The site on this phosphopantetheine binding protein posed a mixed chemical problem. Aromatic and aliphatic side chains lay close to both acidic and basic ones, so a binder had to cover a greasy surface while accommodating charges of either sign.

Target sequence: MDSLGHDIAKLWAQHLECAEVGVDDDFFTLGGNSLSGIKIIDQVAEEYGVRLSVRDFYLAQTPARVAALIEQGRAAA

Starting antibody Fv: VH: EVQLVQSGAEVKKPGSSVKVSCKASGYTISEYLSHWVRQAPGQSLEWIGYIYPGAGKLDYNQKFKNRATLTVDNPTNTAYMELSSLRSEDTAFYYCVNEDVNGDYWGQGTLVTVSS VL: DIQLTQSPSTLSASVGDRVTITCRASESISDYGYIEITWFQQKPGKAPKLLMYANDKLQSGVPSRFSGSGSGTEFTLTISSLQPDDFATYYCQQSDWLRLSFGQGTKVEVK

Predicted starting complex, target first:
Amino acid sequence: MDSLGHDIAKLWAQHLECAEVGVDDDFFTLGGNSLSGIKIIDQVAEEYGVRLSVRDFYLAQTPARVAALIEQGRAAA
Amino acid sequence: EVQLVQSGAEVKKPGSSVKVSCKASGYTISEYLSHWVRQAPGQSLEWIGYIYPGAGKLDYNQKFKNRATLTVDNPTNTAYMELSSLRSEDTAFYYCVNEDVNGDYWGQGTLVTVSS
Amino acid sequence: DIQLTQSPSTLSASVGDRVTITCRASESISDYGYIEITWFQQKPGKAPKLLMYANDKLQSGVPSRFSGSGSGTEFTLTISSLQPDDFATYYCQQSDWLRLSFGQGTKVEVK
Repeated sequence: MDSLGHDIAKLWAQHLECAEVGVDDDFFTLGGNSLSGIKIIDQVAEEYGVRLSVRDFYLAQTPARVAALIEQGRAAA
Repeated sequence: EVQLVQSGAEVKKPGSSVKVSCKASGYTISEYLSHWVRQAPGQSLEWIGYIYPGAGKLDYNQKFKNRATLTVDNPTNTAYMELSSLRSEDTAFYYCVNEDVNGDYWGQGTLVTVSS
Repeated sequence: DIQLTQSPSTLSASVGDRVTITCRASESISDYGYIEITWFQQKPGKAPKLLMYANDKLQSGVPSRFSGSGSGTEFTLTISSLQPDDFATYYCQQSDWLRLSFGQGTKVEVK
């Protein structure tokens, strides 16, 4: 079982101040904005060594899709 | 296959309104973010705003905020851009745009001509 | 909002030339702390086509002769060896989160 999607969902929960976030929950539906999005991008870069572009981040929309982007970036490195 | 088909060209008088439609096929338009962009003949691109109905998000370029209205009709899978209080400077091609990881999908453009 | 200014406005070039187009932003910091530039190509009577995003990421299906670079307020699109298909108008675009702005365009035409 890949736990990265769940770890990313925890980042959604932390930065959006939500009690629980599913791996398929939409960032914007949960109240995400530019500030929370930037903080998540920065934290992902710090923790996983992958800096996501803003475009890739908002098109991904969900923790599961962001986790897939992180894995693509780690594999390319 | 994703496709955006826009309504036909319009000729309008100053002071009137226009409503341009953008029918999507190949996906559910309300589940994605849609931009509207215009381009006066021979001029640059200008952003009007976006709508993301599934997330309840909507925003406008400040220039258009009091005159533009973006909506989506789910039963017809169609986005609309309405521009009121038309002026000759509003003469332009109007485009709907859907951003995607595989590139952007643009409608074919709708020429709106405003003349007295 | 961020304004984008492209230079030159028109560029005359021959097939095989190296072409460089510059996009300058009115400020170095957006609402989220940096600027990302997207580049489009547009031919007469056609909608713009995405070439590059995130300053230097090549869109799938775009020839590798196109490259992007830059940071801060200054960004460039380079065509390493101009081809006949590359005569077009090029626009830079910036998104401040989901809000868009466009440069005024650079027309690349036959010398």

Residues were numbered sequentially along each chain, not by an antibody scheme, and those marked heavy or light belong to the binder. Every verdict on binding came from a prediction, and the structures too were computed rather than measured. At each step a script mutated the best design so far, called the reference.

## Step 1: heavy E31S

For the heavy E31S variant, binding was expected to be about on par with the starting design's. Glutamate and serine at this CDR-H1 position both only grazed target Q61, which suggested that the charge mattered little. The starting design remained the reference.

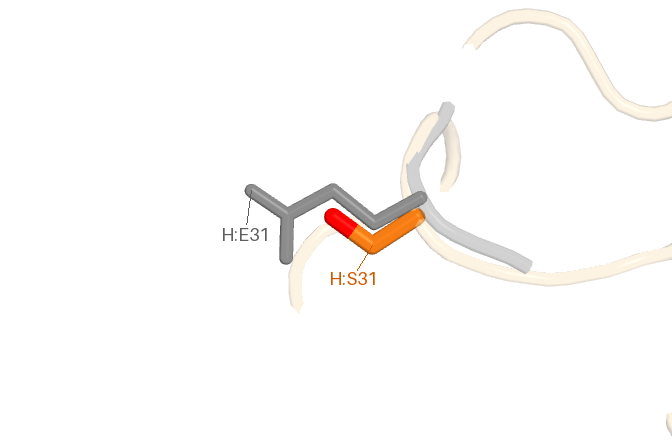
Heavy E31S is shown with the old side chain gray and the new one orange; target residues, blue in the close-ups, were too distant to be drawn here. In every panel, a dashed line is a polar contact in that particular model; the text goes by what most predictions agree on, which may be fewer bonds.

## Step 2: heavy A55S/D100S/V101A

Against the reference, heavy A55S/D100S/V101A was predicted to make a far poorer binder. Heavy A55 in CDR-H2 had rested on target F28, while in CDR-H3 heavy D100 had made a backbone hydrogen bond to target R55 and heavy V101 had covered target L59. The variant could not be placed reliably on the target, so lost nonpolar contact was only a possible cause.

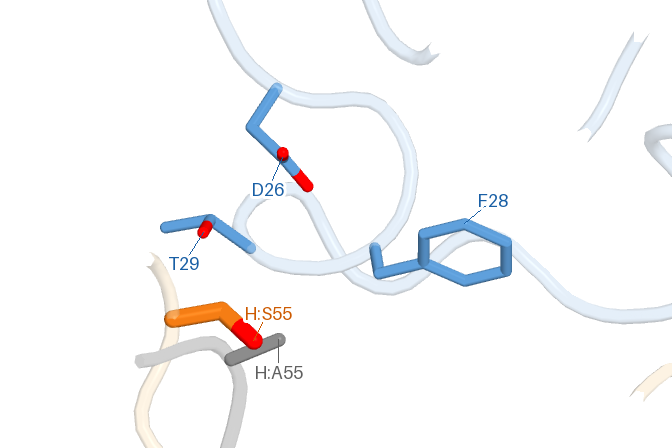
Heavy A55S is shown with target D26, F28 and T29.

## Step 3: light Y34L

The light Y34L variant was modelled to bind less tightly than the reference. This CDR-L1 tyrosine had lain against target V54. Leucine may have lacked the ring's reach and flat face, although the variant's pose was too uncertain to tell.

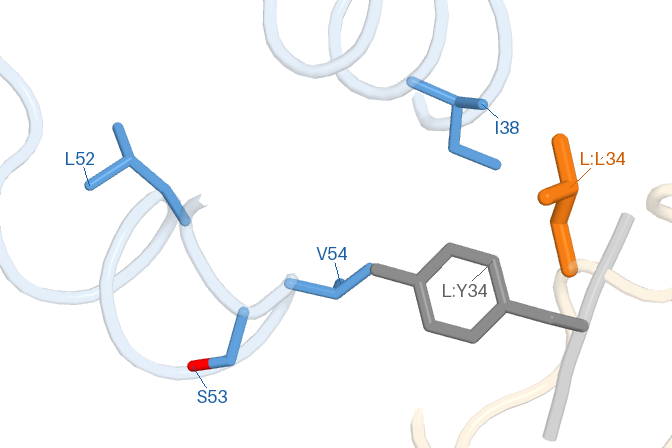
Light Y34L is shown with target I38, L52, S53 and V54.

## Step 4: heavy G54K

With heavy G54K, the design ranked above the reference in predicted binding. The CDR-H2 glycine had only brushed target T29, whereas lysine reached target D26 and lay against it. A positive side chain beside that carboxylate plausibly explained the gain. This variant became the reference.

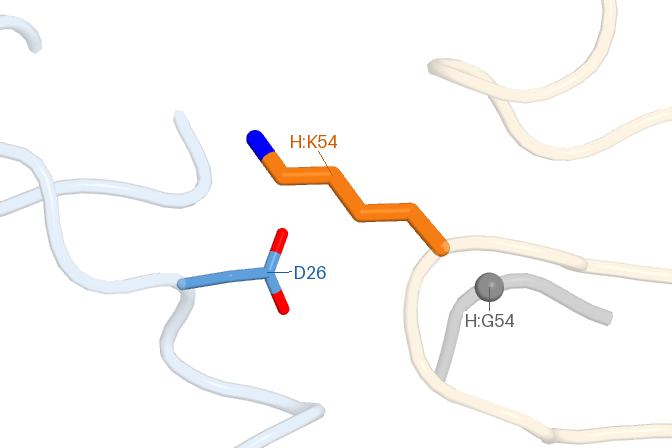
Heavy G54K is shown with target D26.

## Step 5: light L98R

Binding of the light L98R variant was expected to be weaker than the reference's. The CDR-L3 leucine had nestled against target F28 and Y58, and the variant gave no trustworthy pose. A charged group probably suited these rings less well than a compact hydrocarbon did.

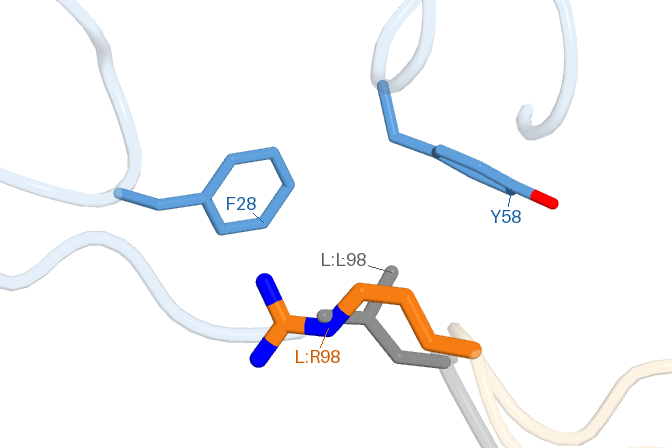
Light L98R is shown with target F28 and Y58.

## Step 6: heavy L33W/E99P/D100G

Heavy L33W/E99P/D100G was predicted to yield a better binder than the reference. Heavy L33 in CDR-H1 had made no consistent contact, but tryptophan reached target F28 and Y58. Heavy P99 gave up the glutamate's salt bridge to target R55 and its hydrogen bond and packing with target Y58. Heavy G100 kept the backbone hydrogen bond to target R55, while heavy V101 came away from target L59.

The new aromatic contact may have outweighed these losses, but no mutation was tested alone. All three were carried forward.

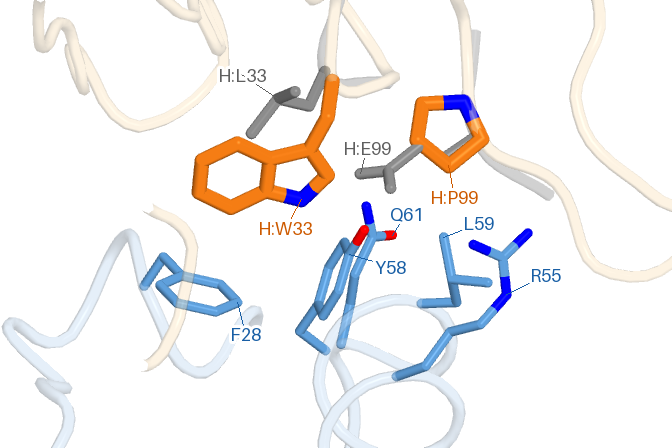
Heavy E99P and L33W are shown with target F28, R55, Y58, L59 and Q61.

## Step 7: heavy K54D, light E36F/K57M

The complex with heavy K54D and light E36F/K57M was computed to be far less tight than the reference's. Heavy K54 had by now formed a salt bridge with target D26. Light E36 had contacted target S53 and V54, hydrogen bonding to the latter's backbone, and light K57 had skimmed target S53. No dependable pose emerged, but repulsion from target D26 and loss of that hydrogen bond were both plausible costs.

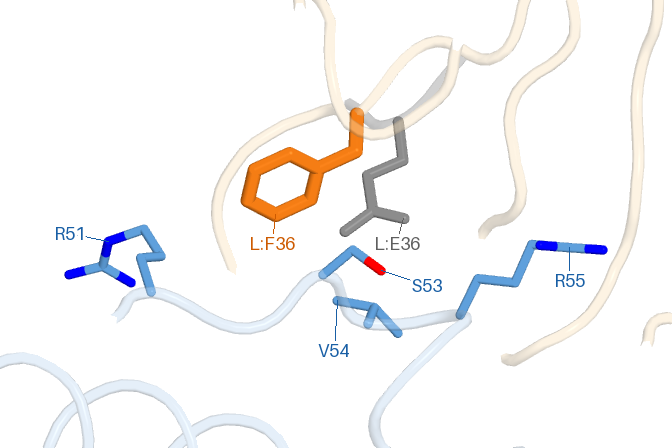
Light E36F is shown with target R51, S53, V54 and R55.

## Step 8: heavy G103K

With heavy G103K, the design fell below the reference in predicted binding. The CDR-H3 glycine had sat just within reach of target R55, and lysine found no lasting partner, although light E36 gained a hydrogen bond to the backbone of target R55. The loop may have needed glycine's small size or flexibility, and a positive charge near arginine was unlikely to help.

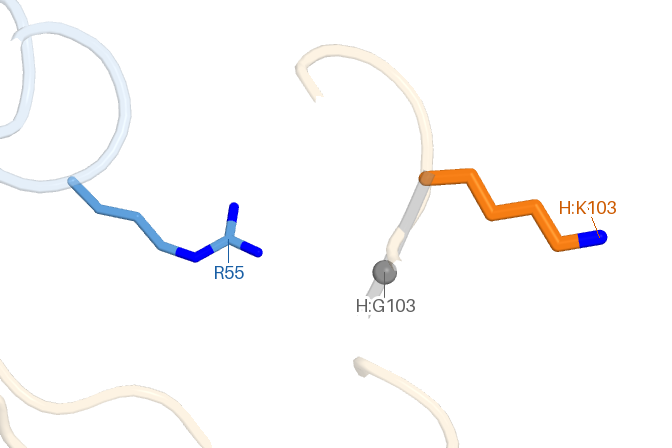
Heavy G103K is shown with target R55.

## Step 9: heavy W33Q/G100Q/G103A

For heavy W33Q/G100Q/G103A, the expectation was weaker binding than the reference's. Heavy Q33 only grazed target F28 and Y58, which tryptophan had covered. Heavy Q100 kept the backbone bond to target R55, and heavy A103 stayed marginal. Losing the indole seemed the likeliest cost, and it was not offset by new contacts from heavy K54 to target T29 and heavy V101 to target L59.

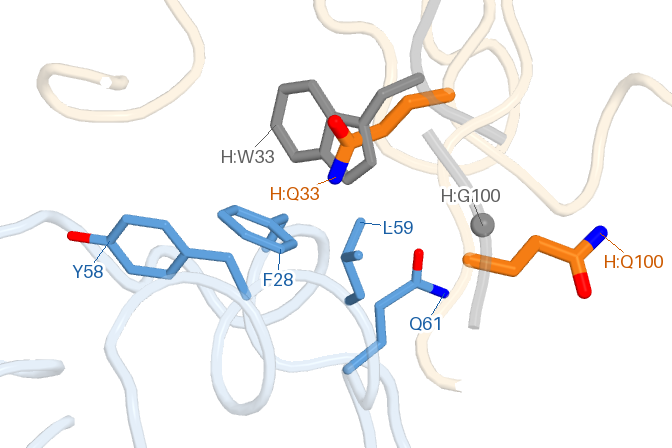
Heavy W33Q and G100Q are shown with target F28, Y58, L59 and Q61.

## Step 10: heavy W33F/G103T, light W97F

Against the reference, heavy W33F/G103T with light W97F was predicted to give a poorer binder. Heavy F33 held target F28 but not Y58, and heavy T103 made no persistent contact. In CDR-L3, light F97 kept target F28, N33 and S34, released F27, V54 and F57, and picked up Y58. This step alone could not apportion the loss.

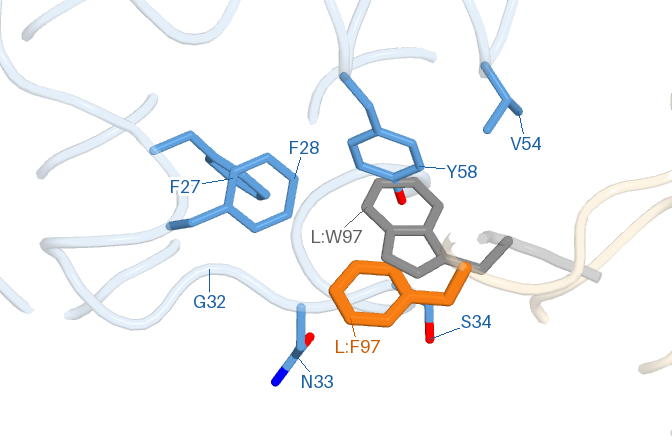
Light W97F is shown with target F27, F28, G32, N33, S34, V54 and Y58.

## Step 11: heavy G100K, light W97R/L98F

The variant with heavy G100K and light W97R/L98F was modelled to hold the target less tightly than the reference did. Light R97 reduced the tryptophan's broad footprint to a glancing contact with target S34, and heavy W33 lost target Y58. Light F98 met target F28 and Y58, and heavy K100 preserved the backbone bond to target R55. The contacts pointed to the missing ring at light 97, without isolating it.

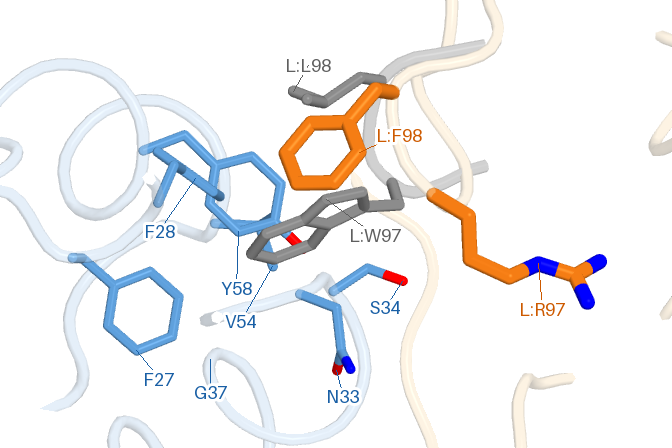
Light W97R and L98F are shown with target F27, F28, N33, S34, G37, V54 and Y58.

## Step 12: heavy K57A, light Y53S/L98R

With heavy K57A and light Y53S/L98R, predicted binding ranked below the reference's. Heavy A57 no longer reached target F28, and serine at framework position light 53 gave up the tyrosine's packing against target R55 and D56. Heavy Y52 also slipped off target F28, and heavy K54 lost its packing with target D26. Light R98 did fit against target F28 and Y58, so its earlier penalty may have reflected charge more than size.

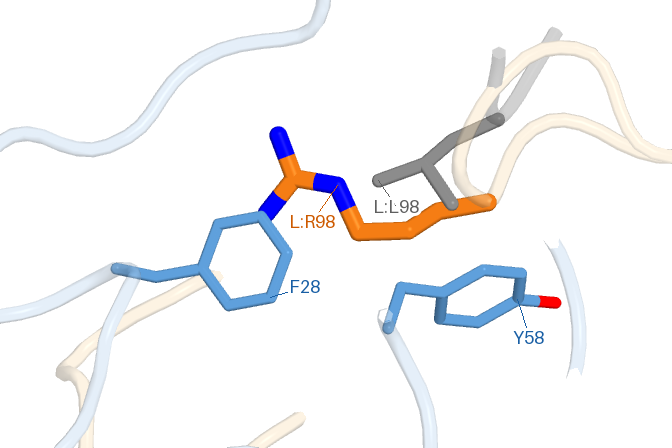
Light L98R is shown with target F28 and Y58.

## Step 13: light K57H

The light K57H variant was expected to bind about as well as the reference. Both side chains at this CDR-L2 position merely skimmed target S53, consistent with a peripheral role. Heavy Y52 lost its packing with target D26 at no evident cost. The mutation was not kept.

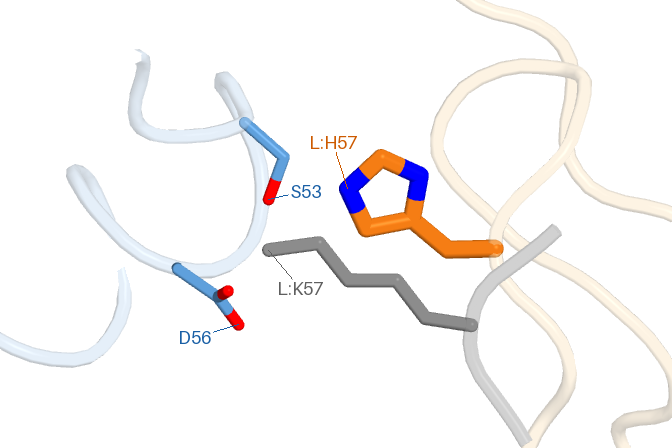
Light K57H is shown with target S53 and D56.

## Step 14: heavy D104Y

Heavy D104Y was predicted to leave the Fv a poorer binder than the reference. The CDR-H3 aspartate had formed a salt bridge with target R55, which tyrosine hardly reached. New contacts elsewhere, including heavy Y32 on target L59, did not compensate. With heavy E99 already gone, the arginine had probably lost its main counter-charge.

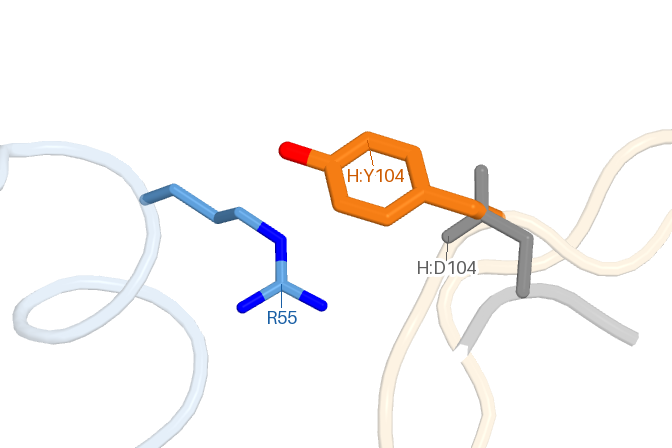
Heavy D104Y is shown with target R55.

## Step 15: light W97F

The complex with light W97F alone was computed to be far tighter than the reference's. Phenylalanine kept target F28, N33 and S34 and exchanged F27, V54 and F57 for G32 and Y58. The smaller ring apparently seated better on this patch. Since step 10 had started from the same reference, its loss was attributable to adding one or both heavy mutations. Light W97F was carried forward.

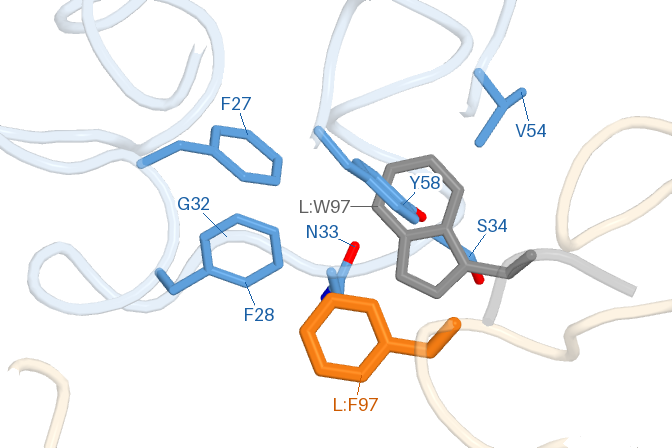
Light W97F is shown among target F27, F28, G32, N33, S34, V54 and Y58.

## Step 16: heavy Y52K/G103R, light Y53R

With heavy Y52K/G103R and light Y53R, the design ranked far below the reference in predicted binding. Heavy K52 formed a salt bridge with target D26 and still hydrogen bonded to target Q61, but lost the ring's contact with target F28. Light R53 paired with target D56 while bringing a like charge close to target R55. Heavy R103 found no stable partner, and heavy W33 left target Y58 and L59. The new salt bridges apparently could not pay for repulsion and lost aromatic packing.

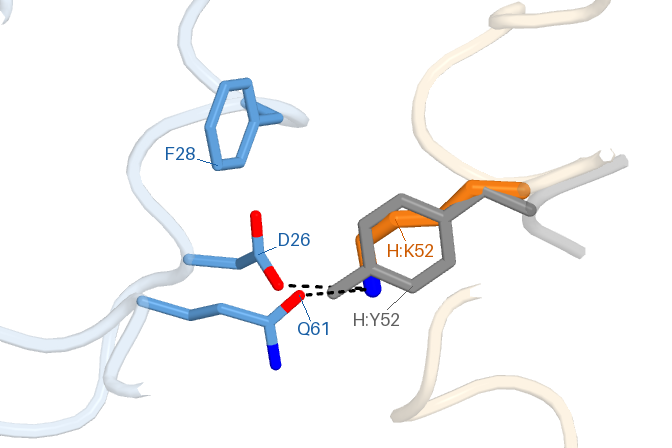
Heavy Y52K is shown with target D26, F28 and Q61.

## Step 17: heavy Y32S, light Y32S/G33D

For heavy Y32S with light Y32S/G33D, binding was expected to be far weaker than the reference's. Heavy Y32 had leaned on target Q61, while light Y32 and G33 had made faint contacts around target I38. None of the replacements engaged the target consistently. Heavy K54 also lost its salt bridge to target D26, and light F97 lost target G32, suggesting that the disturbance had spread.

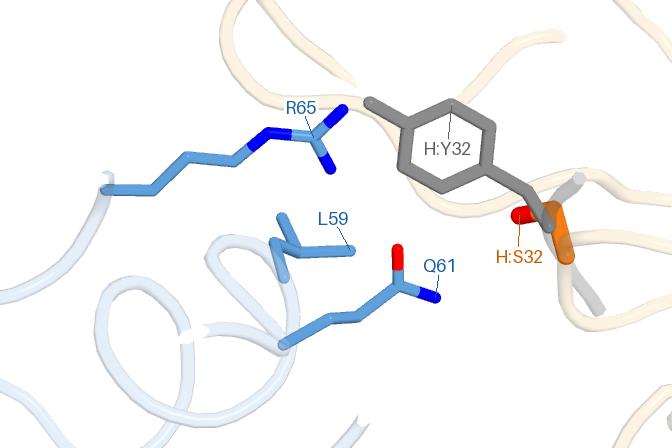
Heavy Y32S is shown with target L59, Q61 and R65.

## Step 18: light D31I

Against the reference, light D31I was predicted to make a much poorer binder. The CDR-L1 aspartate had only brushed target L35, and isoleucine only brushed target S34. These contacts did not explain so large a loss.

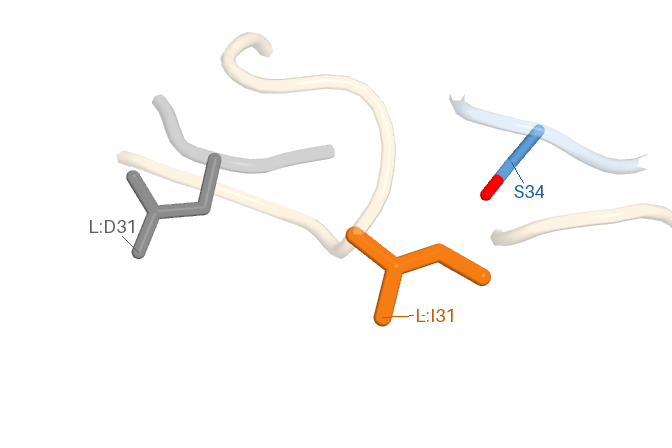
Light D31I is shown with target S34, with the old binder laid onto the new pose.

## The final design

The best design was that of step 15, carrying heavy L33W/G54K/E99P/D100G and light W97F. It was predicted to bind far better than the start, and its interface was modelled with confidence.

Final sequences: VH: EVQLVQSGAEVKKPGSSVKVSCKASGYTISEYWSHWVRQAPGQSLEWIGYIYPKAGKLDYNQKFKNRATLTVDNPTNTAYMELSSLRSEDTAFYYCVNPGVNGDYWGQGTLVTVSS VL: DIQLTQSPSTLSASVGDRVTITCRASESISDYGYIEITWFQQKPGKAPKLLMYANDKLQSGVPSRFSGSGSGTEFTLTISSLQPDDFATYYCQQSDFLRLSFGQGTKVEVK

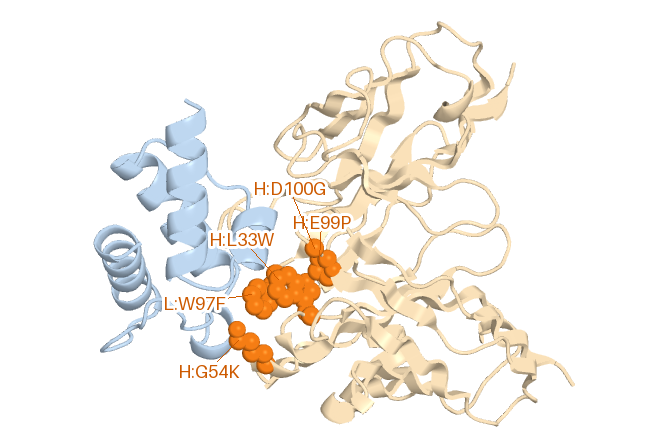
The whole final complex is shown with the target pale blue, the binder pale orange and the side chains that differ from the start as orange spheres.

## What the predictions favored

At the center, the predictions favored nonpolar cover for target F28 and Y58: phenylalanine at light 97, leucine at light 98 and, on evidence from combined mutations only, tryptophan at heavy 33. Tyrosine at heavy 52 joined packing against target F28 with hydrogen bonds to target D26 and Q61, and tyrosines at light 34 and 53 extended the contact surface.

Around that center they favored matched charges, with lysine at heavy 54 for target D26 and aspartate at heavy 104 for target R55. Light E36 supplied a hydrogen bond to the backbone of target V54, while the backbone bond from heavy 100 to target R55 survived several different side chains. Heavy 31 and light 57 each tolerated the single mutation tried.

The predictions disfavored arginine against the aromatic patch, added positive charge near target R55, and replacing interface rings with small or polar residues. They also argued for keeping glycine at heavy 103 and aspartate at light 31, even though neither made much contact with the target.